Swapping side chains on a minibinder for an Actinomycetes winged helix-turn-helix transcriptional regulator

The target: MALPRTYESQNCSIARSLEVVGDRWTLLVIRSAFEGVRRFDDFQDVLGVARNVLTDRLNRLCDEGIMRRVPYQVRPERHEYRLTRKGVELWPAMMTLLMWGDRHYAPEGAPGDRRPSGL

The starting binder, 75 residues long: SSEEEQAKTIKLLRDFQKDVEEKFEKLLENNPKMYSDDEDDVPDEEEDEENKKILQKFEEDVRASYEKLLEKIEQ

Co-folded model of the target and the binder:
């Protein structure tokens, strides 16, 4: 019998958080929002992710109340994606993960690769 | 003993995490424009730019505190 592979069966706060933000693209979308990225096409340009994947991630983040859609145009309707308080509360976790990554995984010799977070 | 040194290190790490969390909560209390929960609370461009600077300064302060923590652990 294989052990359950879903994080819900793990019954811990880290496991539950990973059900929401555990995909690589999800955390990168959130990081981009902290850097001021608001619009779908800008997220796509920065991340280089397929449109269907980005759509899924932004929908999930909105469903979870981490982000919300803010209209800025009516015809055709267009909106920005902005962080809620629930979303902004991720900042300390995001920045300490970035600090750890900078220390252990930054490419050597590349200009600007070892700088602090781009915020 | 080794168990005592590990317990001291774990306490230092927990104290650091608690300090960061408390400071960030106070940052949010002092800067309610940091986030947008409804249509009435959408930061404008100047507020967005100020929020980025506030978050960047917070990161710089935390990074400095982390370096001091690493020095304590190495002692």
């Amino acid at each position: 019998m294989a052990l359950p592979r879903t994080y819900e069966s793990q019954n811990c706060s880290i496991a539950r958080s990973l059900e929401v933000v555990g995909d690589r693209w999800t955390l990168l979308v959130i990081r981009s929002a902290f850097e001021g990225v608001r619009r779908f096409d800008d997220f796509q340009d920065v991340l280089g992710v397929a449109r269907n994947v980005l759509t899924d991630r932004l929908n999930r983040l909105c469903d979870e109340g981490i982000m919300r859609r803010v209209p800025y145009q009516v015809r055709p309707e267009r909106h920005e994606y902005r962080l809620t308080r629930k979303g902004v509360e991720l900042w300390p976790a995001m920045m300490t993960l970035l600090m750890w990554g900078d220390r252990h995984y930054a490419p050597e010799g590349a200009p600007g690769d070892r700088r602090p977070s781009g915020l | 003993s080794s168990e005592e040194e590990q317990a001291k290190t774990i306490k230092l790490l927990r104290d650091f995490q608690k300090d960061v969390e408390e400071k960030f909560e106070k940052l949010l209390e002092n800067n309610p424009k940091m986030y947008s929960d409804d249509e009435d609370d959408v930061p404008d461009e100047e507020e967005d730019e100020e929020n980025k600077k506030i978050l960047q300064k917070f990161e710089e302060d935390v990074r400095a505190s982390y370096e001091k923590l690493l020095e304590k652990i190495e002692q």

Every structure and binding outcome here comes from computation, and nothing has been measured.

Does swapping the binder's aspartate 37 to glutamate, glutamate 39 to serine and leucine 55 to methionine improve the modelled fit? Loop residue Asp37 hydrogen-bonds to the target's Arg85 backbone, Glu39 grazes its Arg68, and Leu55, in the binder's second helix, rests against its Phe34 and Trp91.

Prediction: No, binding is about unchanged. Glu37 bonds through its backbone to Arg68 instead, Ser39 still grazes Arg68, and Met55 keeps only Trp91. The starting binder remains the working design, which only an improvement replaces.

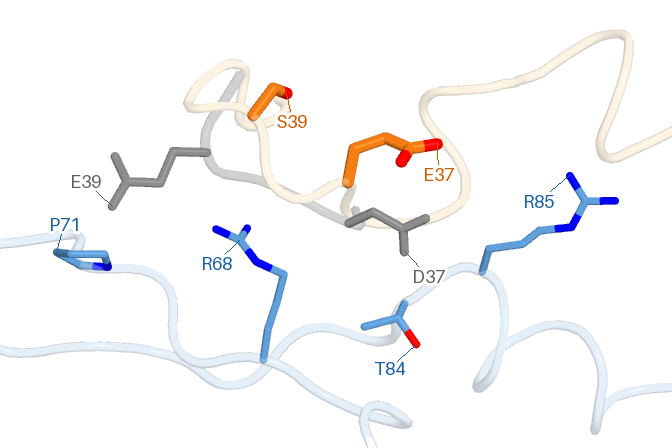
Aspartate 37 to glutamate and glutamate 39 to serine, with old side chains gray, new ones orange, and the target's Arg68, Pro71, Thr84 and Arg85 blue. Each close-up shows one of several predicted models, with close polar atoms joined by dashes; the description keeps to bonds found in a majority of the models.

Is swapping glutamate 25 to phenylalanine and phenylalanine 58 to glutamate predicted to strengthen or weaken binding? Glu25, in the first helix, forms a salt bridge with the target's Arg85 but sits near its negative Glu89. Phe58 touches the target's Trp91 and Met95.

Prediction: It strengthens binding, and this becomes the working design. Phe25 lies against Glu89, Glu58 keeps Trp91, and the first helix gains contacts with the target's Val88 and Pro92. Relieving charge repulsion may help, though neither swap is tested alone.

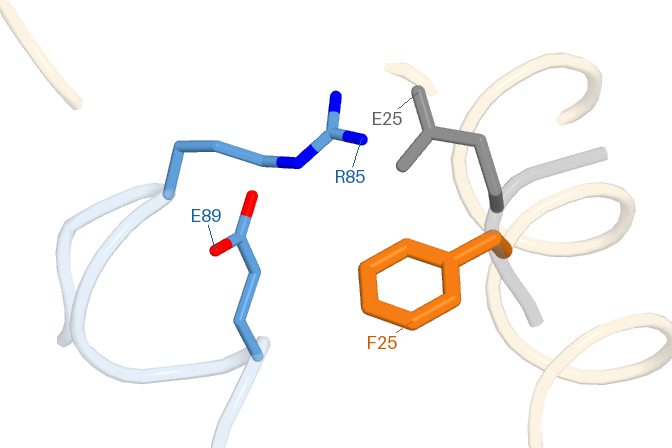
Glutamate 25 to phenylalanine, with the target's Arg85 and Glu89.

Would swapping aspartate 38 to asparagine, aspartate 48 to arginine and glutamate 59 to glutamine hurt the binder's predicted grip? Asp38's backbone bonds to the target's Arg68, Asp48 forms salt bridges with its Arg38 and Arg82, and Glu59 touches its Met95.

Prediction: Yes, severely, and the variant finds no reliable placement. Three negative charges vanish, and putting an arginine where two target arginines meet the binder is a plausible cause.

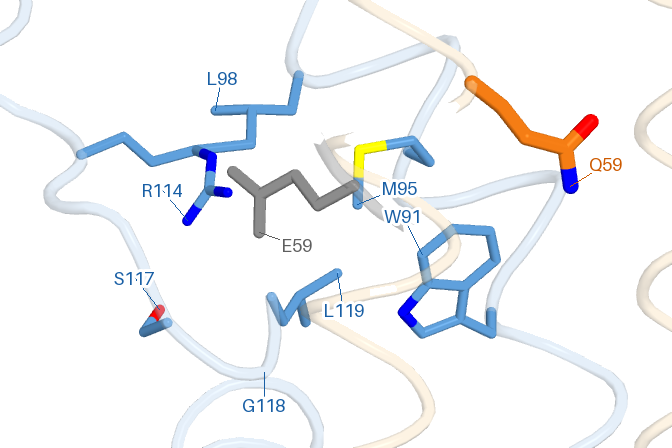
Glutamate 59 to glutamine, overlaid on the working design's pose near the target's Trp91, Met95 and Leu98.

With tyrosine 35 to glutamine and serine 36 to phenylalanine, is the variant predicted to bind more tightly than the working design? In the binder's loop, Tyr35 lies across the target's Thr84, Arg85 and Val88, hydrogen-bonding to Arg85. Ser36 touches the target's Arg82 and bonds to its Arg68 and its Leu83 backbone.

Prediction: No, binding is far weaker. Gln35 loses Thr84 and the hydrogen bond. Phe36 keeps the Leu83 pairing, but the binder's Asp38 loses its bond to Arg68. Either the missing ring or the added bulk could be responsible.

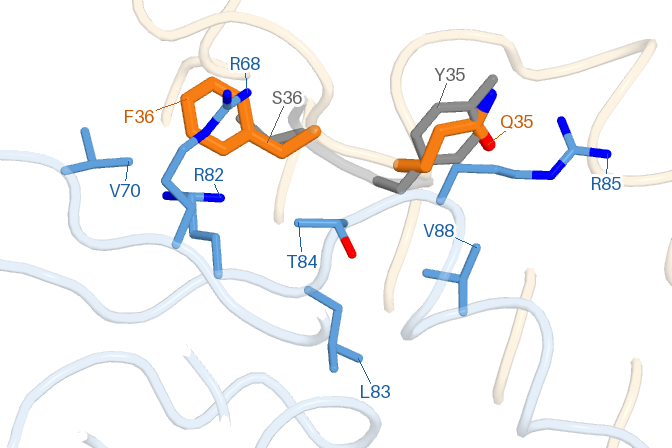
Serine 36 to phenylalanine and tyrosine 35 to glutamine, with the target's Arg68, Arg82, Leu83, Arg85 and Val88.

Does swapping serine 36 to threonine and aspartate 38 to serine enhance predicted binding? Both loop residues hydrogen-bond to the target's Arg68, Asp38 through its backbone.

Prediction: Yes, binding improves, and both swaps are carried forward. Both bonds to Arg68 disappear, while Thr36 keeps the target's Arg82 and Leu83. Threonine's branched side chain might favor an extended backbone beside this strand, but the contacts do not explain the gain.

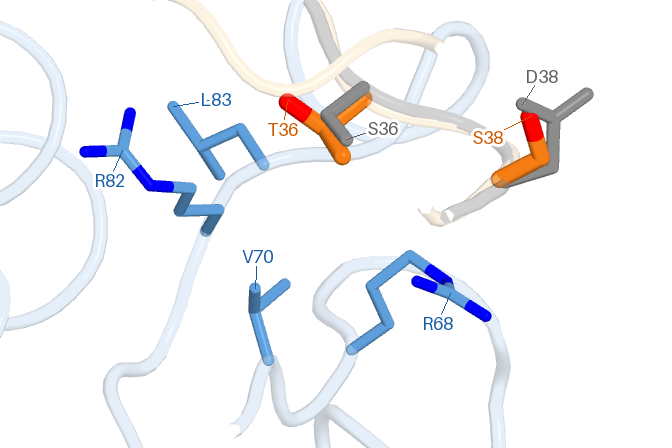
Serine 36 to threonine and aspartate 38 to serine, with the target's Arg68, Val70, Arg82 and Leu83.

Is a variant with tyrosine 35 to tryptophan and glutamate 74 to glutamine likely to gain or lose predicted affinity? Tyr35 covers the target's Thr84, Arg85 and Val88, and Glu74, near the binder's end, brushes its Arg103.

Prediction: Likely neither, so the working design stands. Gln74 still brushes Arg103, and Trp35 covers the same patch without tyrosine's hydrogen bond. This suggests the ring matters more than the hydroxyl.

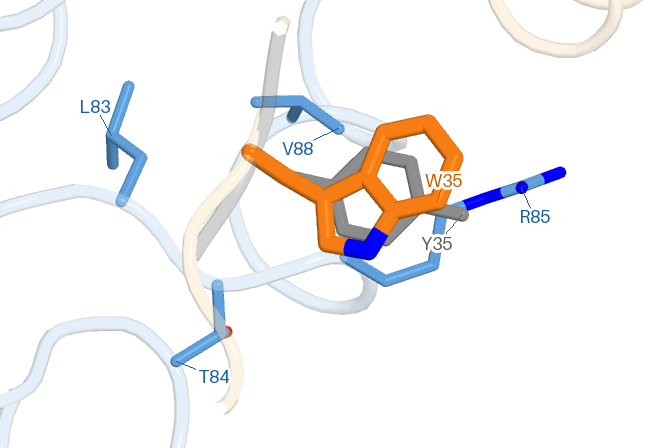
Tyrosine 35 to tryptophan, with the target's Thr84, Arg85 and Val88.

Does swapping leucine 28 to asparagine and arginine 63 to alanine improve modelled complementarity? Leu28 sits against the target's Arg85 and Val88. Arg63 forms a salt bridge with its Asp102, though close to its positive Arg114.

Prediction: No, binding worsens greatly. Asn28 hardly reaches Val88, Ala63 touches the target's Met99 but cannot pair with Asp102, and the binder's Glu21 and Phe25 lose contacts. Giving up both a nonpolar contact and a charge pair probably outweighs any relief from repulsion.

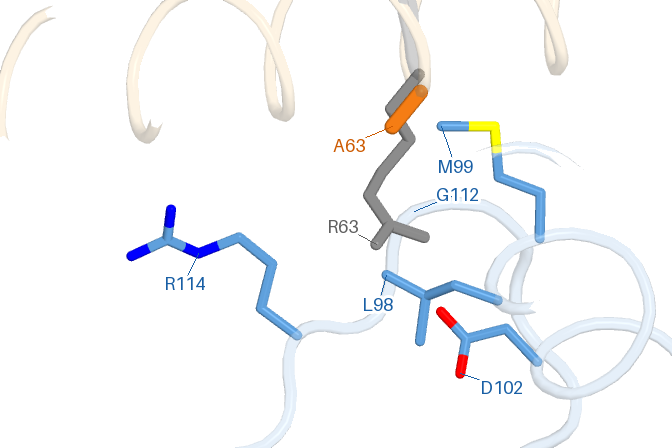
Arginine 63 to alanine, with the target's Met99, Asp102 and Arg114.

Should we expect glutamate 21 to tyrosine and proline 43 to aspartate to strengthen or weaken binding? Glu21 touches the target's Pro92, and loop residue Pro43 its Arg82.

Prediction: They weaken it sharply. Tyr21 keeps Pro92 and Asp43 adds a salt bridge to Arg82, yet the binder's Val42 loses the target's Val70 and Arg82, and its Glu59 loses a salt bridge to the target's Arg31. Proline's rigidity may have been holding the loop in shape.

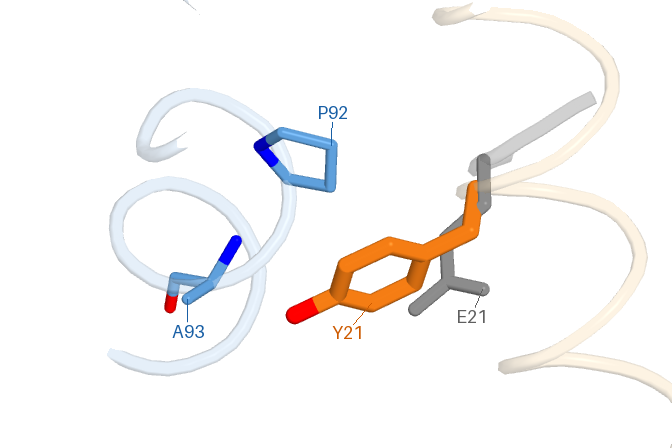
Glutamate 21 to tyrosine, with the target's Pro92 and Ala93.

Would threonine 36 to serine and aspartate 48 to glutamate loosen the modelled grip? Thr36 meets the target's Arg82 and Leu83, and Asp48, in the second helix, pairs with its Arg38 and Arg82.

Prediction: Yes, binding weakens. Glu48 keeps both salt bridges, and the binder's Ser36 and Ser38 bond to the target's Arg68, so the contacts offer no clear cause. Glutamate's extra length and flexibility may carry a cost.

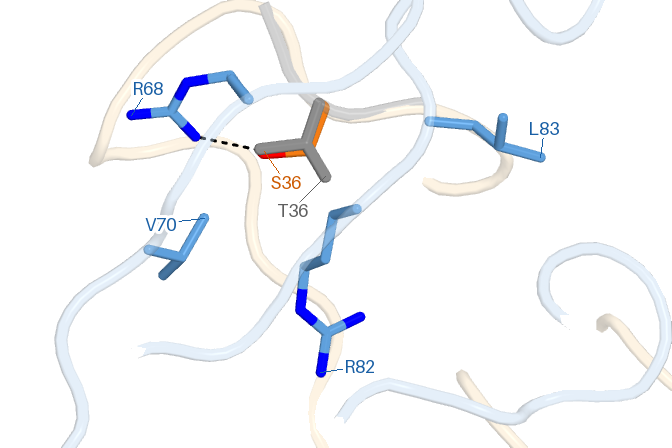
Threonine 36 to serine, with the target's Arg68, Arg82 and Leu83.

Is predicted binding tighter when threonine 36 to serine comes with leucine 70 to isoleucine? Thr36 has the same partners, and Leu70 leans on the target's Arg103.

Prediction: No, binding is essentially unchanged, and neither swap is kept. Ile70 holds Arg103, while Ser36 regains the target's Arg68 and loses its Arg82. Serine seems tolerable here, which casts suspicion on Glu48 in the previous variant.

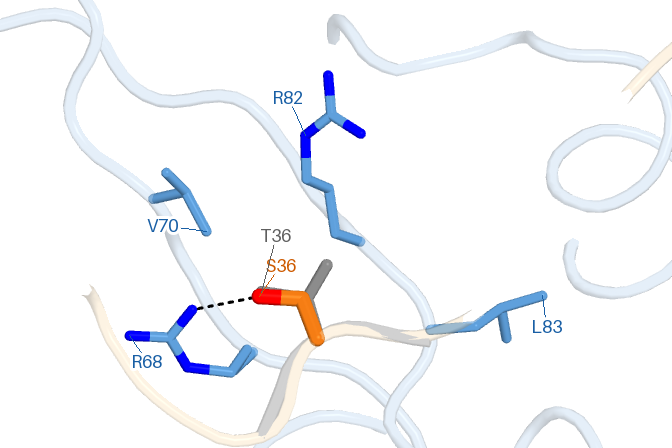
Threonine 36 to serine, with the target's Arg68, Val70, Arg82 and Leu83.

Do aspartate 37 to threonine and aspartate 48 to asparagine enhance computed binding? Asp37 bonds to the target's Arg85 backbone, and Asp48 bridges its Arg38 and Arg82.

Prediction: No, they reduce it greatly. Thr37 bonds through its backbone to the target's Arg68 instead. Asn48 keeps only a hydrogen bond to Arg82, although the binder's Glu45 picks up Arg38. Asparagine has nearly aspartate's shape, so the missing charge is a likely contributor.

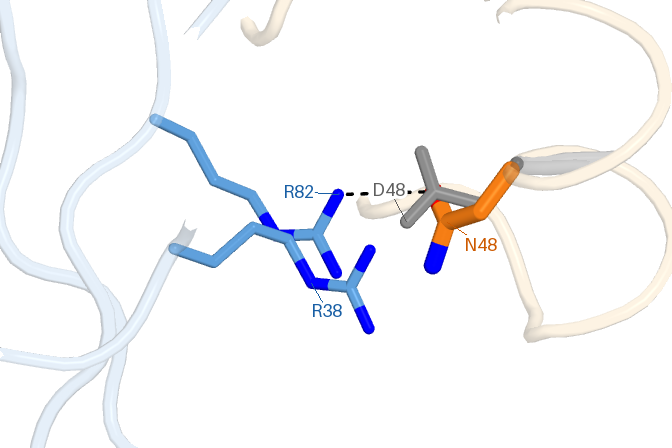
Aspartate 48 to asparagine, with the target's Arg38 and Arg82.

Is affinity expected to rise or fall with lysine 52 to isoleucine, valine 62 to phenylalanine and leucine 70 to isoleucine? Along the second helix, Lys52 touches the target's Glu35, Val62 its Trp91 and Met99, and Leu70 its Arg103.

Prediction: It is likely to rise, and all three join the working design. Ile52 adds the target's Gly36, Phe62 adds its Met95 and Thr96, and Ile70 keeps Arg103. The larger ring plausibly covers this mostly nonpolar helix face better, though Ile52 may share the credit.

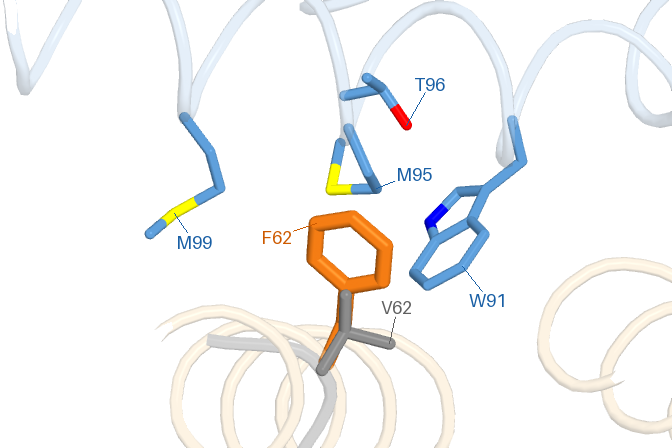
Valine 62 to phenylalanine, with the target's Trp91, Met95, Thr96 and Met99.

Do glutamate 58 to aspartate and glutamate 71 to tryptophan improve the modelled fit? Glu58 lies against the target's Trp91, while Glu71 has no lasting partner on the target.

Prediction: Yes, binding improves, and this is the new working design. Asp58 hydrogen-bonds to Trp91, and the binder's Leu55 gains contact with the target's Phe34 and Trp91. The shorter acid may suit tryptophan's ring NH. Trp71 makes no lasting contact, but an indirect effect remains possible.

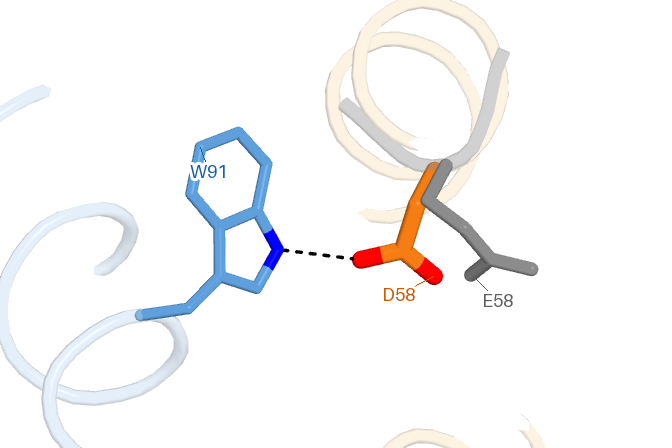
Glutamate 58 to aspartate, with the target's Trp91.

Are phenylalanine 24 to histidine and leucine 55 to phenylalanine predicted to strengthen or weaken binding? Phe24 nestles among the target's Val88, Trp91 and Pro92, and Leu55 meets its Phe34 and Trp91.

Prediction: They weaken it. His24 adds a bond to Val88's backbone and Phe55 also reaches Val88, but the binder's Phe25 and Tyr35 each lose a contact. A polar ring on this greasy patch, or crowding by Phe55, could explain it.

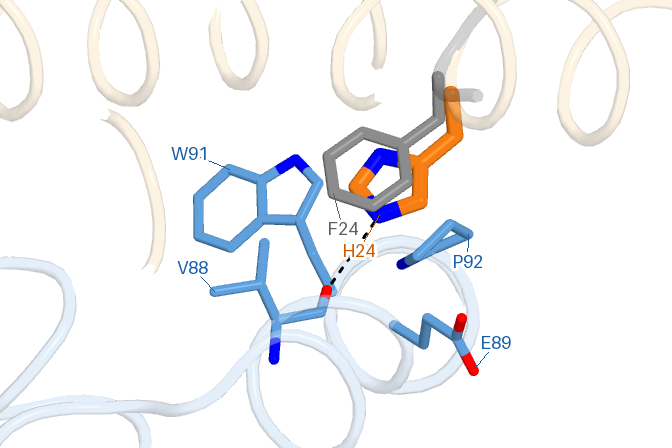
Phenylalanine 24 to histidine, with the target's Val88, Trp91 and Pro92.

Would aspartate 48 to leucine and phenylalanine 62 to serine hurt the predicted grip? Asp48 pairs with the target's Arg38 and Arg82, and Phe62 spans its Met95, Thr96 and Met99.

Prediction: Yes, it weakens drastically. Leu48 merely touches Arg38, and Ser62 reaches only Met99. Losing the charge pairing and the ring's coverage probably both contribute.

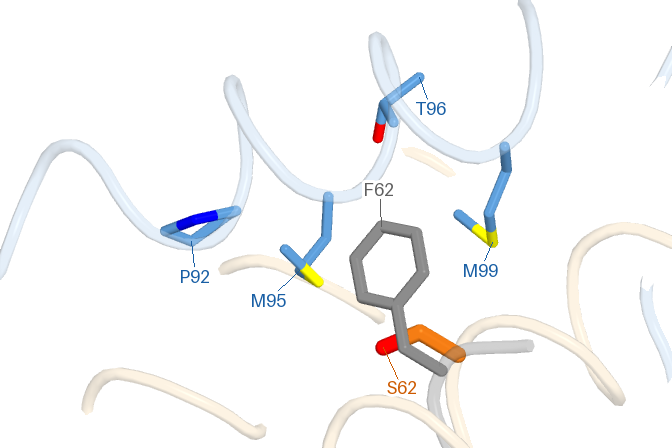
Phenylalanine 62 to serine, with the target's Met95, Thr96 and Met99.

With aspartate 48 to glutamine and glutamate 59 to tryptophan, is the variant modelled to bind more tightly? Asp48 holds the same two arginines, while Glu59 pairs with the target's Arg31 and lies along its Trp91 and Met95.

Prediction: No, binding is much weaker. The binder shifts, neither new residue keeps a stable contact, and salt bridges to the target's Asp102 and Arg103 also break. The two acids may help fix the second helix's position.

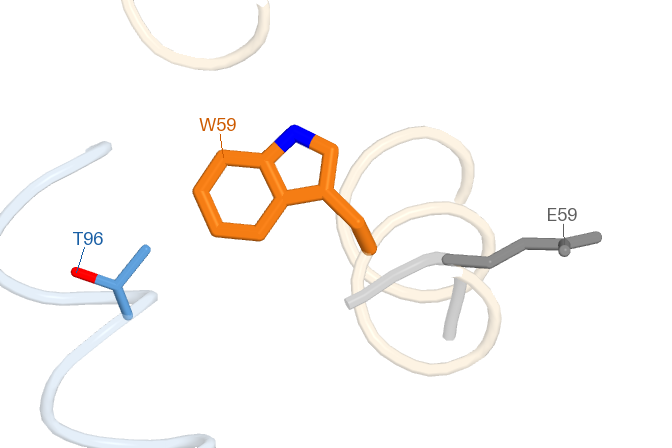
Glutamate 59 to tryptophan near the target's Thr96, with the working design overlaid on the variant's pose.

Do phenylalanine 24 to tyrosine and tyrosine 35 to glutamine enhance predicted binding? Phe24 contacts the target's Val88, Trp91 and Pro92, and Tyr35 its Thr84, Arg85 and Val88.

Prediction: No, they reduce it sharply. Tyr24 bonds to the backbone of the target's Val88 and Glu89 but leaves Trp91, and Gln35 again loses Thr84 and its hydrogen bond. Both variants with Gln35 fare badly, consistent with a need for a ring there.

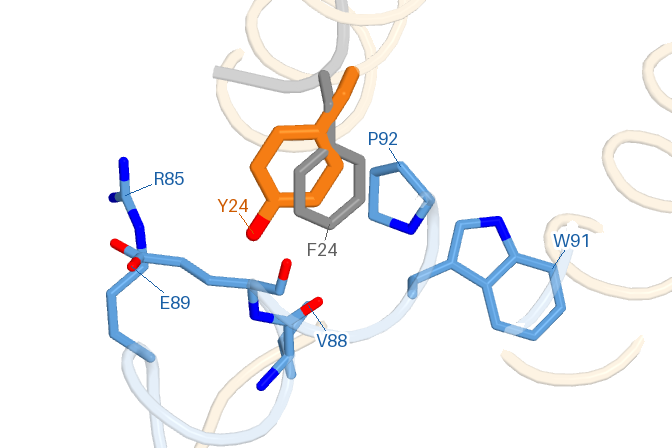
Phenylalanine 24 to tyrosine, with the target's Val88, Glu89, Trp91 and Pro92.

Is a variant with leucine 55 to histidine and tyrosine 66 to phenylalanine likely to gain or lose computed affinity? Leu55 touches the target's Phe34 and Trp91, and Tyr66 its Met99.

Prediction: It is likely to lose a great deal. Phe66 keeps Met99, but His55 loses Trp91. Methionine was tolerated at 55, so histidine's polarity may be the trouble, although the lost hydroxyl at 66 could also matter.

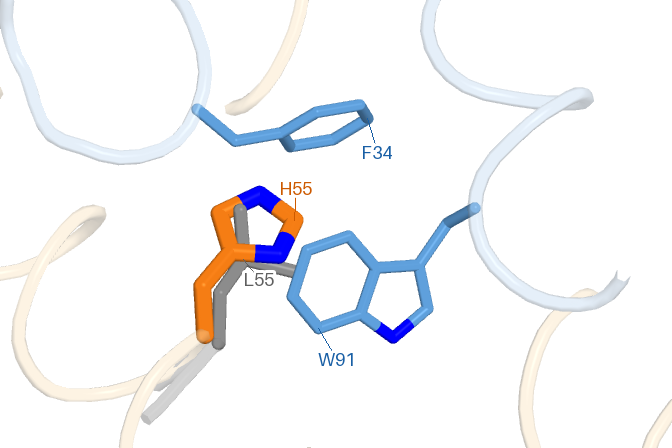
Leucine 55 to histidine, with the target's Phe34 and Trp91.

Do glutamate 39 to proline and glutamate 59 to proline improve modelled complementarity? Glu39 touches the target's Pro71, and Glu59 engages its Arg31, Trp91 and Met95.

Prediction: No, binding becomes far worse. Pro39 only skims the target's Arg68, and Pro59 keeps Trp91 and Met95 but loses the salt bridge. Proline lacks a backbone NH, so it probably strains the second helix too.

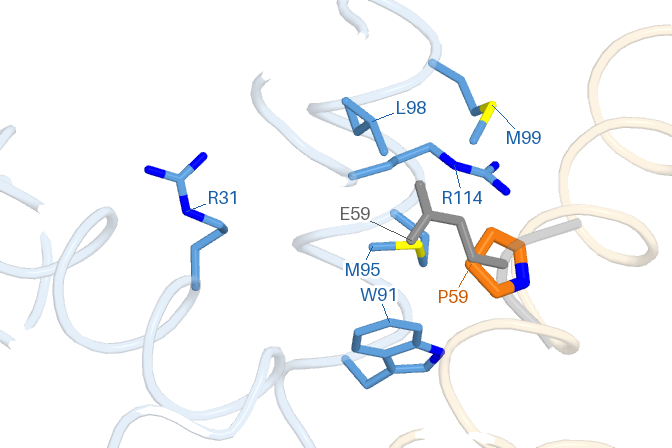
Glutamate 59 to proline, with the target's Arg31, Trp91 and Met95.

The best design overall is the working design that took on Asp58 and Trp71, along with the earlier Phe25, Thr36, Ser38, Ile52, Phe62 and Ile70. It is predicted to bind far better than the start, with a confidently modelled interface.

Its sequence: SSEEEQAKTIKLLRDFQKDVEEKFFKLLENNPKMYTDSEDDVPDEEEDEENIKILQKDEEDFRASYEKLIWKIEQ

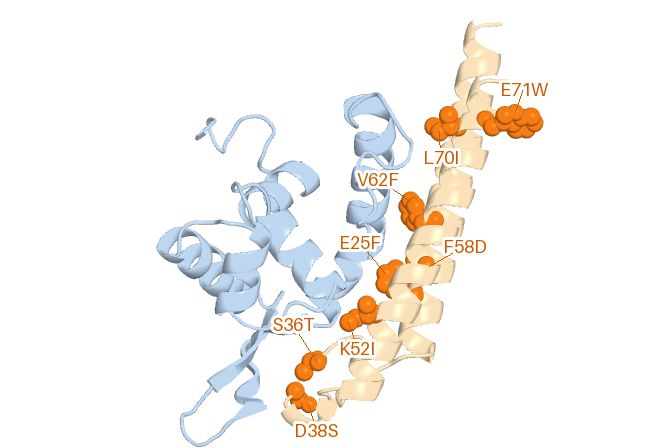
The final complex, with the target pale blue, the binder pale orange, and side chains that differ from the start as orange spheres.

What does this target want? With the caution that swaps always came in groups, the predictions favor nonpolar cover for its helical face around Val88, Trp91, Pro92, Met95 and Met99, supplied by the binder's Phe24, Leu28, Leu55 and Phe62, with Tyr66 alongside and Phe25 against the target's Glu89. In the binder's loop they favor an aromatic ring at 35, a small residue at 36 pairing with the target's Leu83 backbone, and proline at 43.

They also favor well-placed polar partners: the binder's Asp48 for the target's Arg38 and Arg82, Glu59 for Arg31, Arg63 for Asp102, and Asp58 for Trp91. Every variant replacing Asp48 fares worse, even with glutamate. The predictions argue against polar replacements at 24, 28, 55 and 62, against proline within the second helix, and against assuming that an extra hydrogen bond or salt bridge makes a better binder.